# Substitutions in an antibody Fv modelled against a Rid family hydrolase

The target was a Rid family hydrolase from Pseudomonadota.

Target sequence: MESDDISLQTECVLNKIKGILESSGYAIDDVIQSRLYLTEIEEWQQVARIHGHYFRDSRPAFTLLHVLPFPEKKMKVAIDIVAKKRQVAINE

Starting Fv, numbered sequentially along each chain: VH: EVHLVESGGGLVQPGRSLRLSCAASGFTFSRHTMHWVRQAPGKGLEWVSDILAVSGRAGYADSVKGRFTVSRDNAKNSLYLQMNSLRGEDTAIYYCAKESIGDKKGGDVYLDVWGQGTTVTVSS VL: DIQMTQSPILLSASVGDRVTITCRASQSISSYLNWYQQRTNGSPRLLIYAASKLQSGVPSRFSGSGSGTDFTLTINSLQPDDEADYYCQQYEDYSPMTFGAGTRLEIK

Structure prediction before any mutation:
Amino acid sequence: MESDDISLQTECVLNKIKGILESSGYAIDDVIQSRLYLTEIEEWQQVARIHGHYFRDSRPAFTLLHVLPFPEKKMKVAIDIVAKKRQVAINE
Amino acid sequence: EVHLVESGGGLVQPGRSLRLSCAASGFTFSRHTMHWVRQAPGKGLEWVSDILAVSGRAGYADSVKGRFTVSRDNAKNSLYLQMNSLRGEDTAIYYCAKESIGDKKGGDVYLDVWGQGTTVTVSS
Amino acid sequence: DIQMTQSPILLSASVGDRVTITCRASQSISSYLNWYQQRTNGSPRLLIYAASKLQSGVPSRFSGSGSGTDFTLTINSLQPDDEADYYCQQYEDYSPMTFGAGTRLEIK
């Protein structure tokens, strides 16, 4: 149902990433690079729209890749990110 | 048949609050990004806010940021707009609008269904 | 934010005329542009999406063209029911949606 919808999967993945960032003292605006891995490349515009909503302010370096199926059969999208703290304060 | 029905408009004094509702029917509400768009008397359309389907992540126009809060209840097929610290320039008809999903090829985005609007008047 | 400049603000024409409304974006929006119609006392209605694709149920006398920053809406054989306000709207992924200020089309 919603697990088969790439847009809904993208929201779920980005929301989990946001939570992980916050638990580590980062914010979504600290993201400088994002990579999106799609099993169905024709669906890229739906994914890019959701991604854009999350990253309107930071506008990270953005790479979109077509990949073979993941081990989890219903999974259509995976996302990784790199974040870096701004020069105002640097914490580890 | 797809329907959006706004309610909760009225006459309010500056600085007060008002809560708008939008009741949705005829589609799977929980799959769609939803929008609020307003129109001041004799003026054009102004985008106000959106809210994503699952996460509840929201965006706002600069003119309302910090004062308005959009929310949704997917179990009740309802969209809400909490409007605080109202100003004269917030006087408008407020429309709720449904974003298209797009087909798997293309992913085109538009507001395909609009409600009839609810009028908010903020007297100076 | 991406600003949409729409012209003319007011257009007056006769039934049967061909009319053109233009919309310019402050930066490239590719073909991510929609056109809406709003009749007096009515809600907005989608006419054209993706710059040039005609929405289901919209008469073929409406057409859209353009890409990048410059876009046009054309009505080829103006009908009385076409009297309305017309709005362009961009949906670029990193920008909130924005509308043009509108064009009022009056029928003589």

All structures and outcomes described here were predicted by a structural model and, although plausible, remain unverified by experiment.

## Step 1. Light 96

When arginine was put in place of light Pro96 in CDR-L3, predicted binding went up. Proline had only grazed target Arg56, whereas arginine packed against it despite their like charges. Heavy Asp50 lost its salt bridge to Arg56, but CDR-H3 gained contacts with target Glu42 and Gln46, which may have outweighed the repulsion. This variant replaced the starting design as the template.

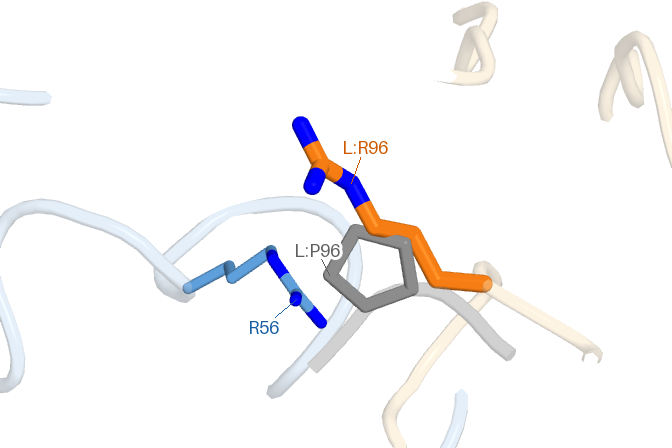
Arginine in place of light Pro96 beside target Arg56, with the old side chain gray, the new one orange and target residues blue. In every panel, a dashed line is a polar contact in that particular model; only those that persist from model to model count as bonds in the text.

## Step 2. Heavy 52 and 55

For isoleucine in place of heavy Leu52 and aspartate in place of heavy Ser55, the predicted outcome was a large loss of affinity. In CDR-H2, leucine had packed against target Glu11, Ile50 and His53, while serine had hydrogen-bonded to target Glu11 and Tyr54. The variant could not be placed reliably, so its contacts were unknown, although aspartate might be repelled by Glu11. The template was unchanged.

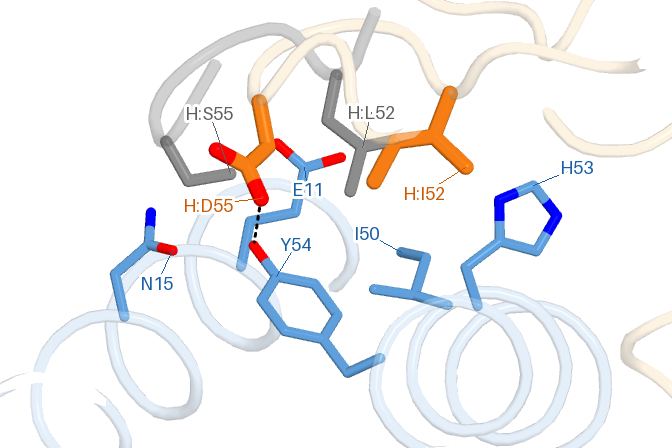
Isoleucine in place of heavy Leu52 and aspartate in place of heavy Ser55, with target Glu11, Asn15, Ile50, His53 and Tyr54.

## Step 3. Heavy 54 and 58

With asparagine in place of heavy Val54 and leucine in place of heavy Ala58, much weaker binding was computed. Asparagine kept the backbone hydrogen bond to target Glu11 but lost valine's packing on target Cys12. Alanine had brushed target His53, and leucine found no stable partner. Heavy Ser55 also lost hydrogen bonds to Glu11 and target Tyr54, suggesting a disturbed CDR-H2. Neither substitution was kept.

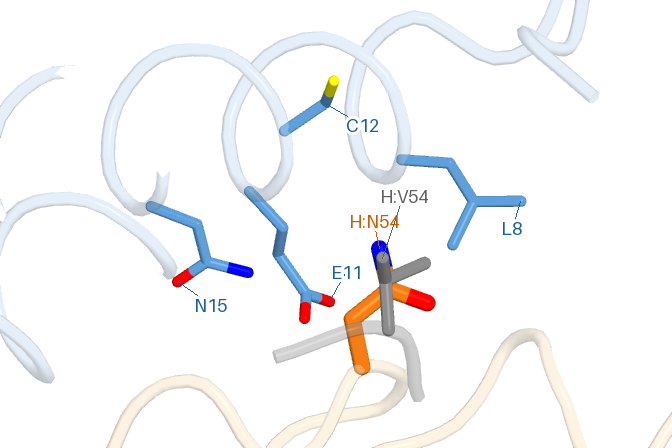
Asparagine in place of heavy Val54, with target Leu8, Glu11, Cys12 and Asn15.

## Step 4. Heavy 104

The binder carrying proline in place of heavy Lys104 fell far below the template in predicted binding. This CDR-H3 lysine had formed a backbone hydrogen bond to target Gln46, although it lay near the like-charged target Lys76. Proline made no lasting contact. Its ring restricts the backbone and removes the amide hydrogen, either of which could have unsettled the loop. Lysine was retained.

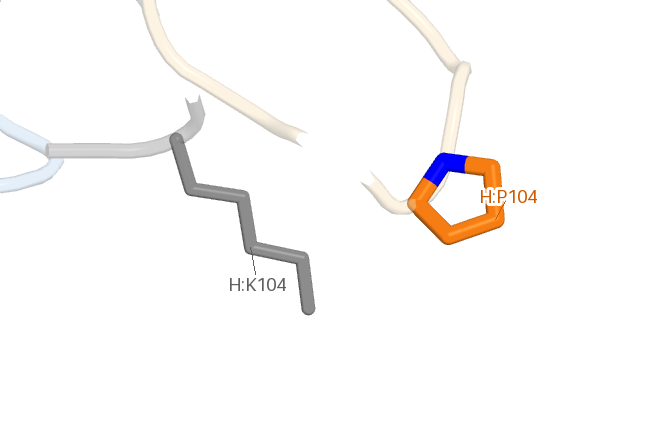
Proline in place of heavy Lys104, with the old binder laid onto the new pose and no target residue close enough to draw.

## Step 5. Heavy 57 and light 94

For lysine in place of heavy Arg57 and phenylalanine in place of light Tyr94, the model expected binding to fall sharply. Lysine still packed on target His53 and Tyr54 but lost arginine's hydrogen bonds to them. Tyrosine had rested on target Gly52, and phenylalanine extended this packing to target His51, Phe55, Arg59 and Phe62. The added packing apparently failed to offset losses elsewhere, and the pair was discarded.

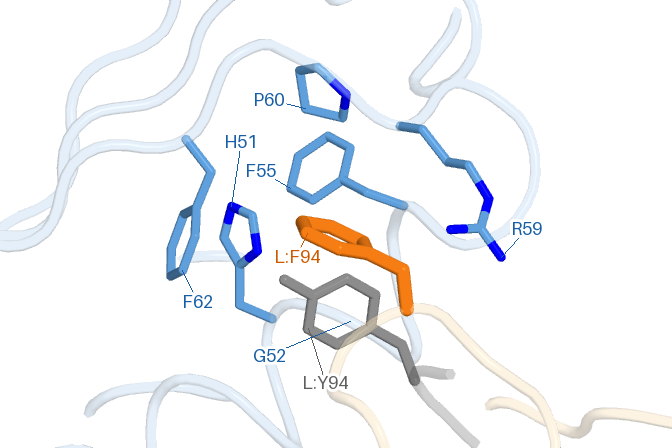
Phenylalanine in place of light Tyr94, with target His51, Gly52, Phe55, Arg59 and Phe62 and the old binder laid onto the new pose.

## Step 6. Heavy 57 and 101

When histidine was put in place of heavy Arg57 and valine in place of heavy Ile101, predicted binding went up. Histidine gave up arginine's hydrogen bonds to the target backbone but still hydrogen-bonded to target His53 and packed on it and Tyr54, a role suited to a polar ring. Valine, like isoleucine, packed on target Gln46. Light Tyr94 regained a backbone hydrogen bond to target Arg59. Both substitutions entered the template, their contributions unseparated.

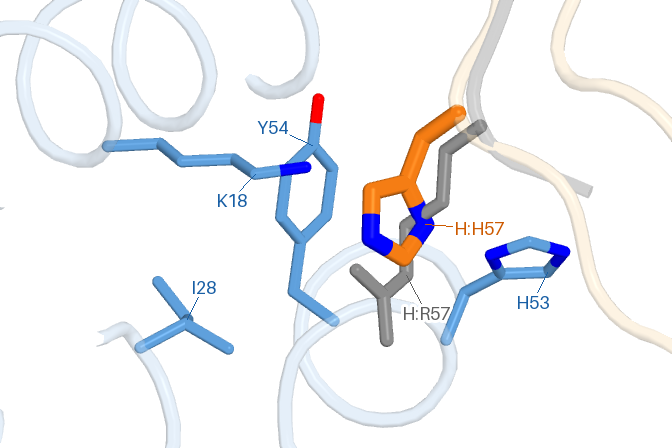
Histidine in place of heavy Arg57, with target Lys18, His53 and Tyr54.

## Step 7. Heavy 57 and light 95

For glutamate in place of heavy His57 and tryptophan in place of light Ser95, the prediction was a large loss of affinity. Glutamate formed a salt bridge with target Lys18 but abandoned target His53. Tryptophan packed on target Arg56, which serine had scarcely reached. Heavy Leu52, Val54 and Ser55 each lost some packing, so the new contacts may have come at the expense of CDR-H2. The template was retained.

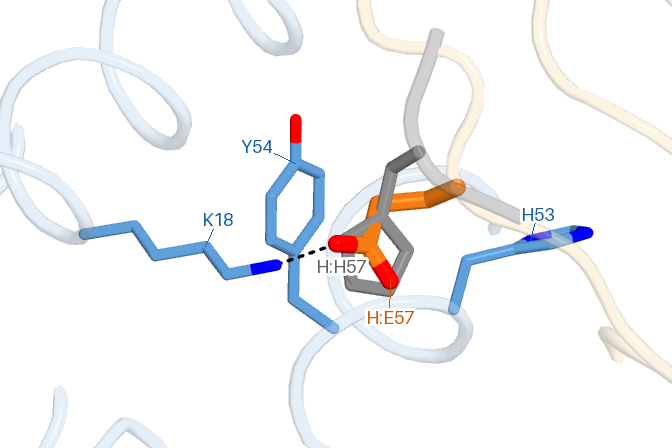
Glutamate in place of heavy His57, with target Lys18, His53 and Tyr54.

## Step 8. Heavy 107 and light 96

With valine in place of heavy Gly107 and histidine in place of light Arg96, far weaker binding was computed. Valine packed on target Gln45 and Gln46 but lost glycine's backbone hydrogen bond to Gln45. Histidine replaced the like-charge pairing with a hydrogen bond to target Arg56. These contacts did not readily explain so large a drop, though CDR-H3 may need glycine's backbone freedom. Neither change was adopted.

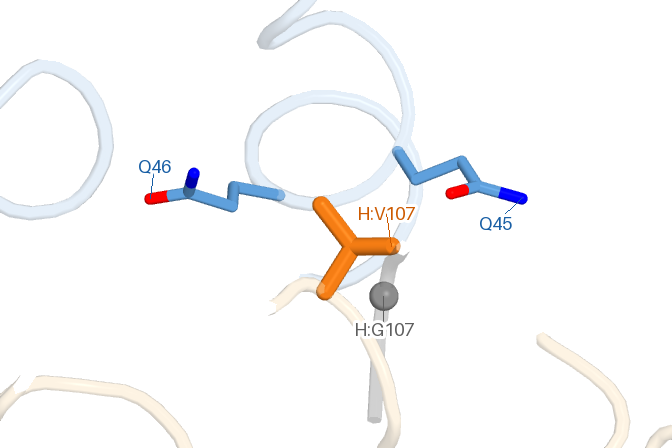
Valine in place of heavy Gly107, with target Gln45 and Gln46.

## Step 9. Light 32

The binder carrying isoleucine in place of light Tyr32 roughly matched the template in predicted binding. The CDR-L1 tyrosine had hydrogen-bonded to target Gln45, whereas the nonpolar isoleucine only skimmed target Arg49. Light Asp93 took over the salt bridge to Arg49 from heavy Glu99. The hydrogen bond thus appeared dispensable, but tyrosine stayed in the template.

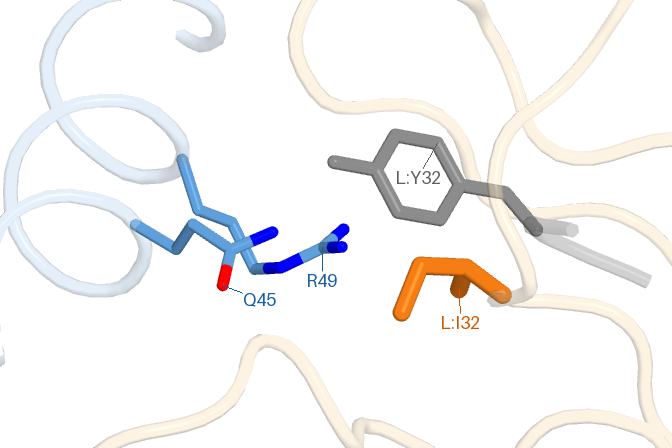
Isoleucine in place of light Tyr32, with target Gln45 and Arg49.

## Step 10. Heavy 99

For aspartate in place of heavy Glu99, the model expected binding to fall. Both acids formed a salt bridge with target Arg49, but heavy Lys104 lost its backbone hydrogen bond to target Gln46, and heavy Lys105 its packing on target Glu42. The shorter side chain may have shifted CDR-H3. Glutamate was kept.

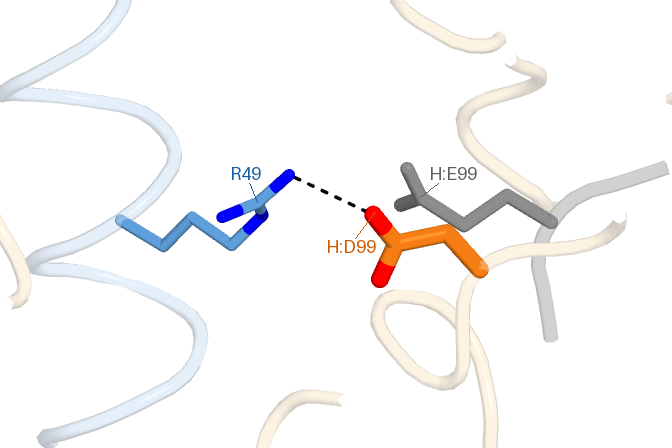
Aspartate in place of heavy Glu99, with target Arg49.

## Step 11. Heavy 53 and 55

When tyrosine was put in place of heavy Ala53 and histidine in place of heavy Ser55, predicted binding went down. Both kept their backbone hydrogen bonds to target Glu11. Tyrosine added packing around target Leu8 and Ile50, and histidine hydrogen-bonded to target Asn15, but serine's side-chain bonds to Glu11 and target Tyr54 disappeared. Extra bulk was seemingly a poor exchange for that hydroxyl, and the template stood.

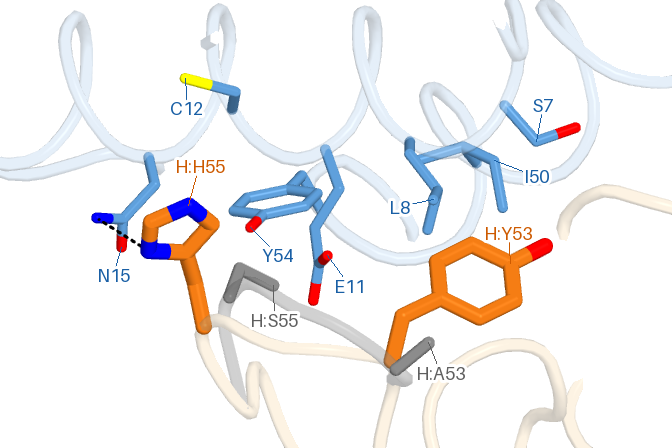
Tyrosine in place of heavy Ala53 and histidine in place of heavy Ser55, with target Leu8, Glu11, Asn15, Ile50 and Tyr54.

## Step 12. Heavy 59 and light 91

For aspartate in place of heavy Gly59 and tryptophan in place of light Tyr91, the predicted outcome was a loss of affinity. Aspartate turned glycine's marginal contact with target Arg56 into a salt bridge, while tryptophan, like tyrosine, hardly reached target Arg49. Charge pairing improved, but CDR-H3 again lost contacts with target Gln46 and Glu42, which may have mattered more. The pair was dropped.

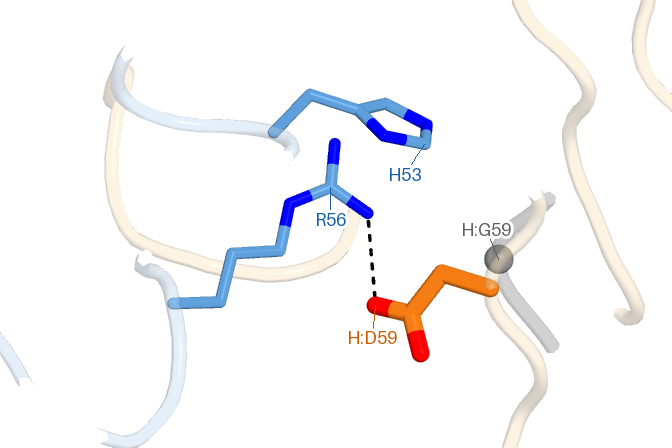
Aspartate in place of heavy Gly59, with target His53 and Arg56.

## Step 13. Heavy 99 and 109

With aspartate in place of heavy Glu99 and leucine in place of heavy Val109, much weaker binding was computed. The salt bridge to target Arg49 persisted, and leucine extended valine's packing on Arg49 to target Gln45 and Gln46. Heavy Lys104 again lost its bond to Gln46, and CDR-H2 lost some packing. Since aspartate alone had cost less, leucine probably added to the penalty. The template was unchanged.

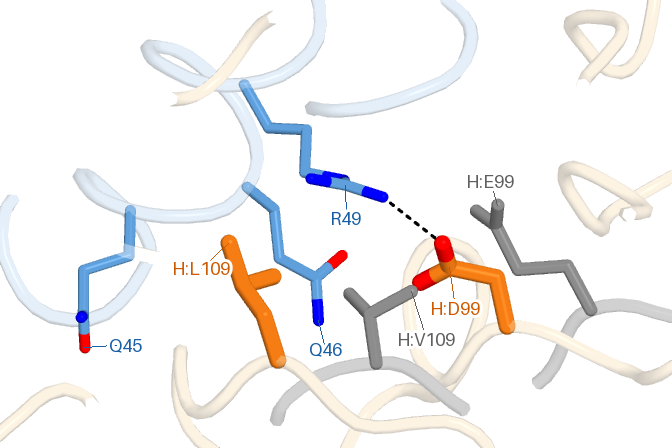
Aspartate in place of heavy Glu99 and leucine in place of heavy Val109, with target Gln45, Gln46 and Arg49.

## Step 14. Light 94

The binder carrying histidine in place of light Tyr94 was predicted to bind about as well as the template. Tyrosine had hydrogen-bonded to target His51 and Arg59 and packed on target Gly52, Phe55 and Arg59. The smaller ring retained only the packing on Gly52, and the contacts did not explain why this cost so little. Tyrosine was retained.

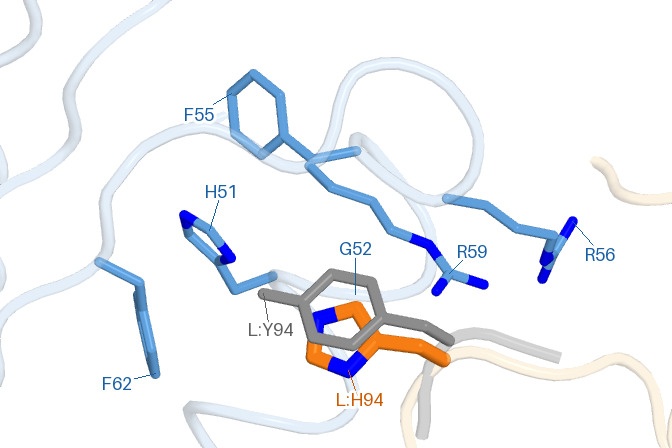
Histidine in place of light Tyr94, with target His51, Gly52, Phe55 and Arg59.

## Step 15. Light 93 and 96

For leucine in place of light Asp93 and tyrosine in place of light Arg96, the model expected binding to rise. Aspartate had made only glancing contacts, whereas leucine packed on target Trp44, Gln45 and Arg49, whose ring and aliphatic stems suit a nonpolar partner. Tyrosine removed the like charge beside target Arg56, packed on it and hydrogen-bonded to target Asp57. Heavy Asp50 recovered its salt bridge to Arg56, while heavy Glu99 lost its own to Arg49. Either substitution could have helped, and both joined the template.

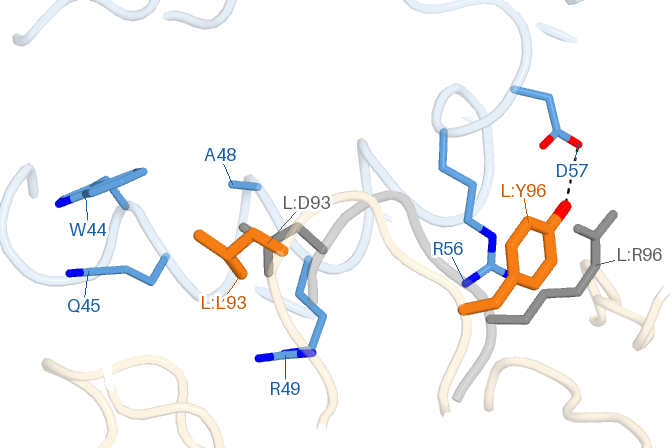
Leucine in place of light Asp93 and tyrosine in place of light Arg96, with target Trp44, Gln45, Arg49, Arg56 and Asp57.

## Step 16. Heavy 57 and 109

When asparagine was put in place of heavy His57 and alanine in place of heavy Val109, predicted binding went down. Asparagine preserved histidine's contacts and added a hydrogen bond to target Lys18, and alanine still packed on target Arg49. However, heavy Ala53 lost its backbone bond to target Glu11, and heavy Lys104 its packing on target Gln46. The smaller residues may have supported their loops less well, and neither was kept.

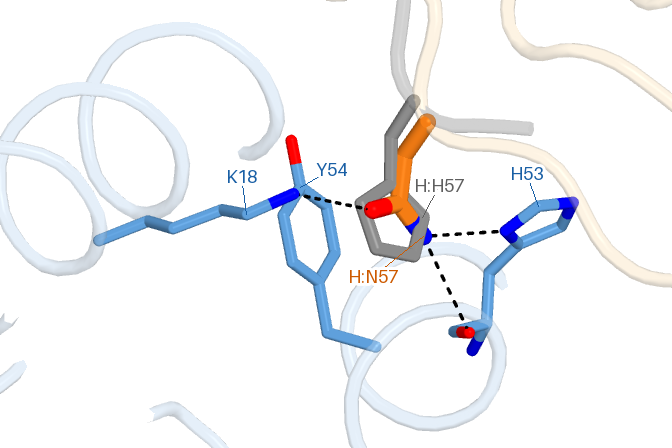
Asparagine in place of heavy His57, with target Lys18, His53 and Tyr54.

## Step 17. Heavy 52 and light 96

For tyrosine in place of heavy Leu52 and aspartate in place of light Tyr96, the prediction was a large loss of affinity. The new tyrosine kept leucine's contacts and also reached target Tyr54. Aspartate gave up the contacts with target Asp57 and formed a salt bridge with target Arg56, while heavy Asp50 lost that partner. Crowding in CDR-H2 or competition between the acids could have been responsible. The template stood.

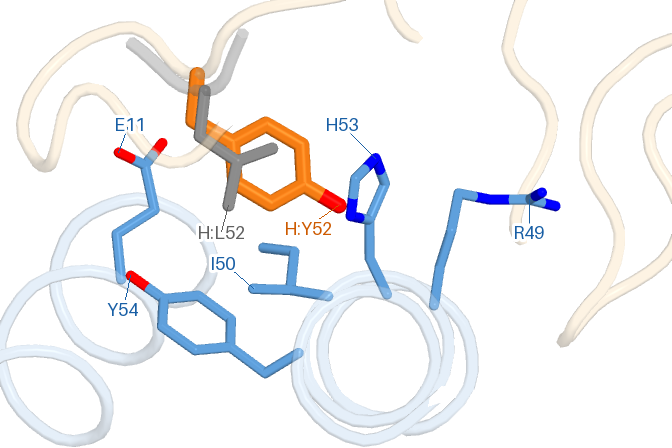
Tyrosine in place of heavy Leu52, with target Glu11, Ile50, His53 and Tyr54.

## Step 18. Heavy 31

With valine in place of heavy Arg31, weaker binding was computed. The CDR-H1 arginine had packed on target Glu2 and Leu8 and formed a salt bridge with Glu2. Valine reached only Leu8, suggesting that this acidic stretch favored a long, positive side chain. Arginine was kept.

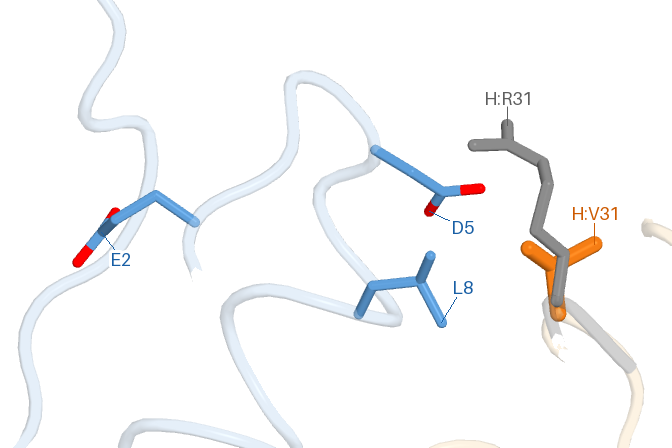
Valine in place of heavy Arg31, with target Glu2, Asp5 and Leu8.

## The final design

The best design came from step 15 and differed from the start by heavy His57 and Val101 and light Leu93 and Tyr96. Its interface was confidently modelled, and its predicted binding far exceeded that of the starting Fv.

Final sequence: VH: EVHLVESGGGLVQPGRSLRLSCAASGFTFSRHTMHWVRQAPGKGLEWVSDILAVSGHAGYADSVKGRFTVSRDNAKNSLYLQMNSLRGEDTAIYYCAKESVGDKKGGDVYLDVWGQGTTVTVSS VL: DIQMTQSPILLSASVGDRVTITCRASQSISSYLNWYQQRTNGSPRLLIYAASKLQSGVPSRFSGSGSGTDFTLTINSLQPDDEADYYCQQYELYSYMTFGAGTRLEIK

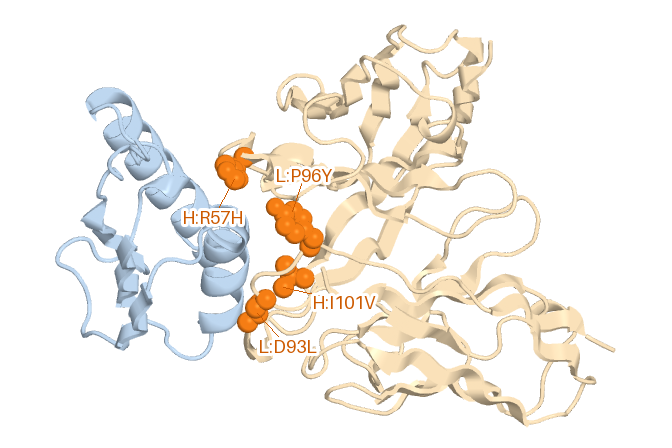
The whole final complex, with the target pale blue, the binder pale orange and side chains that differ from the start as orange spheres.

## What the predictions favored

On the heavy chain, the predictions favored a CDR-H2 fitted closely to target Glu11, His53 and Tyr54, with aliphatic Leu52 and Val54, small Ala53, a hydroxyl at 55 and histidine at 57. Heavy Arg31 and Asp50 supplied complementary charges for target Glu2 and Arg56. Along the target helix bearing Gln46 and Arg49, CDR-H3 fared best with Glu99, Lys104, Gly107 and Val109 intact.

On the light chain, the favored pairing was nonpolar leucine at 93, against target Trp44 and Arg49, and tyrosine at 96, against target Arg56 and Asp57. Light 32 tolerated isoleucine, and light 94 tolerated histidine.

Proline at heavy 104, a shorter acid at heavy 99 and valine at heavy 31 were each disfavored alone. Bulkier CDR-H2 residues and newly introduced acids also accompanied weaker predicted binding, although only in paired substitutions. Overall, the predictions argued against adding packing or salt bridges at the cost of existing contacts with target Glu11, His53 and Gln46.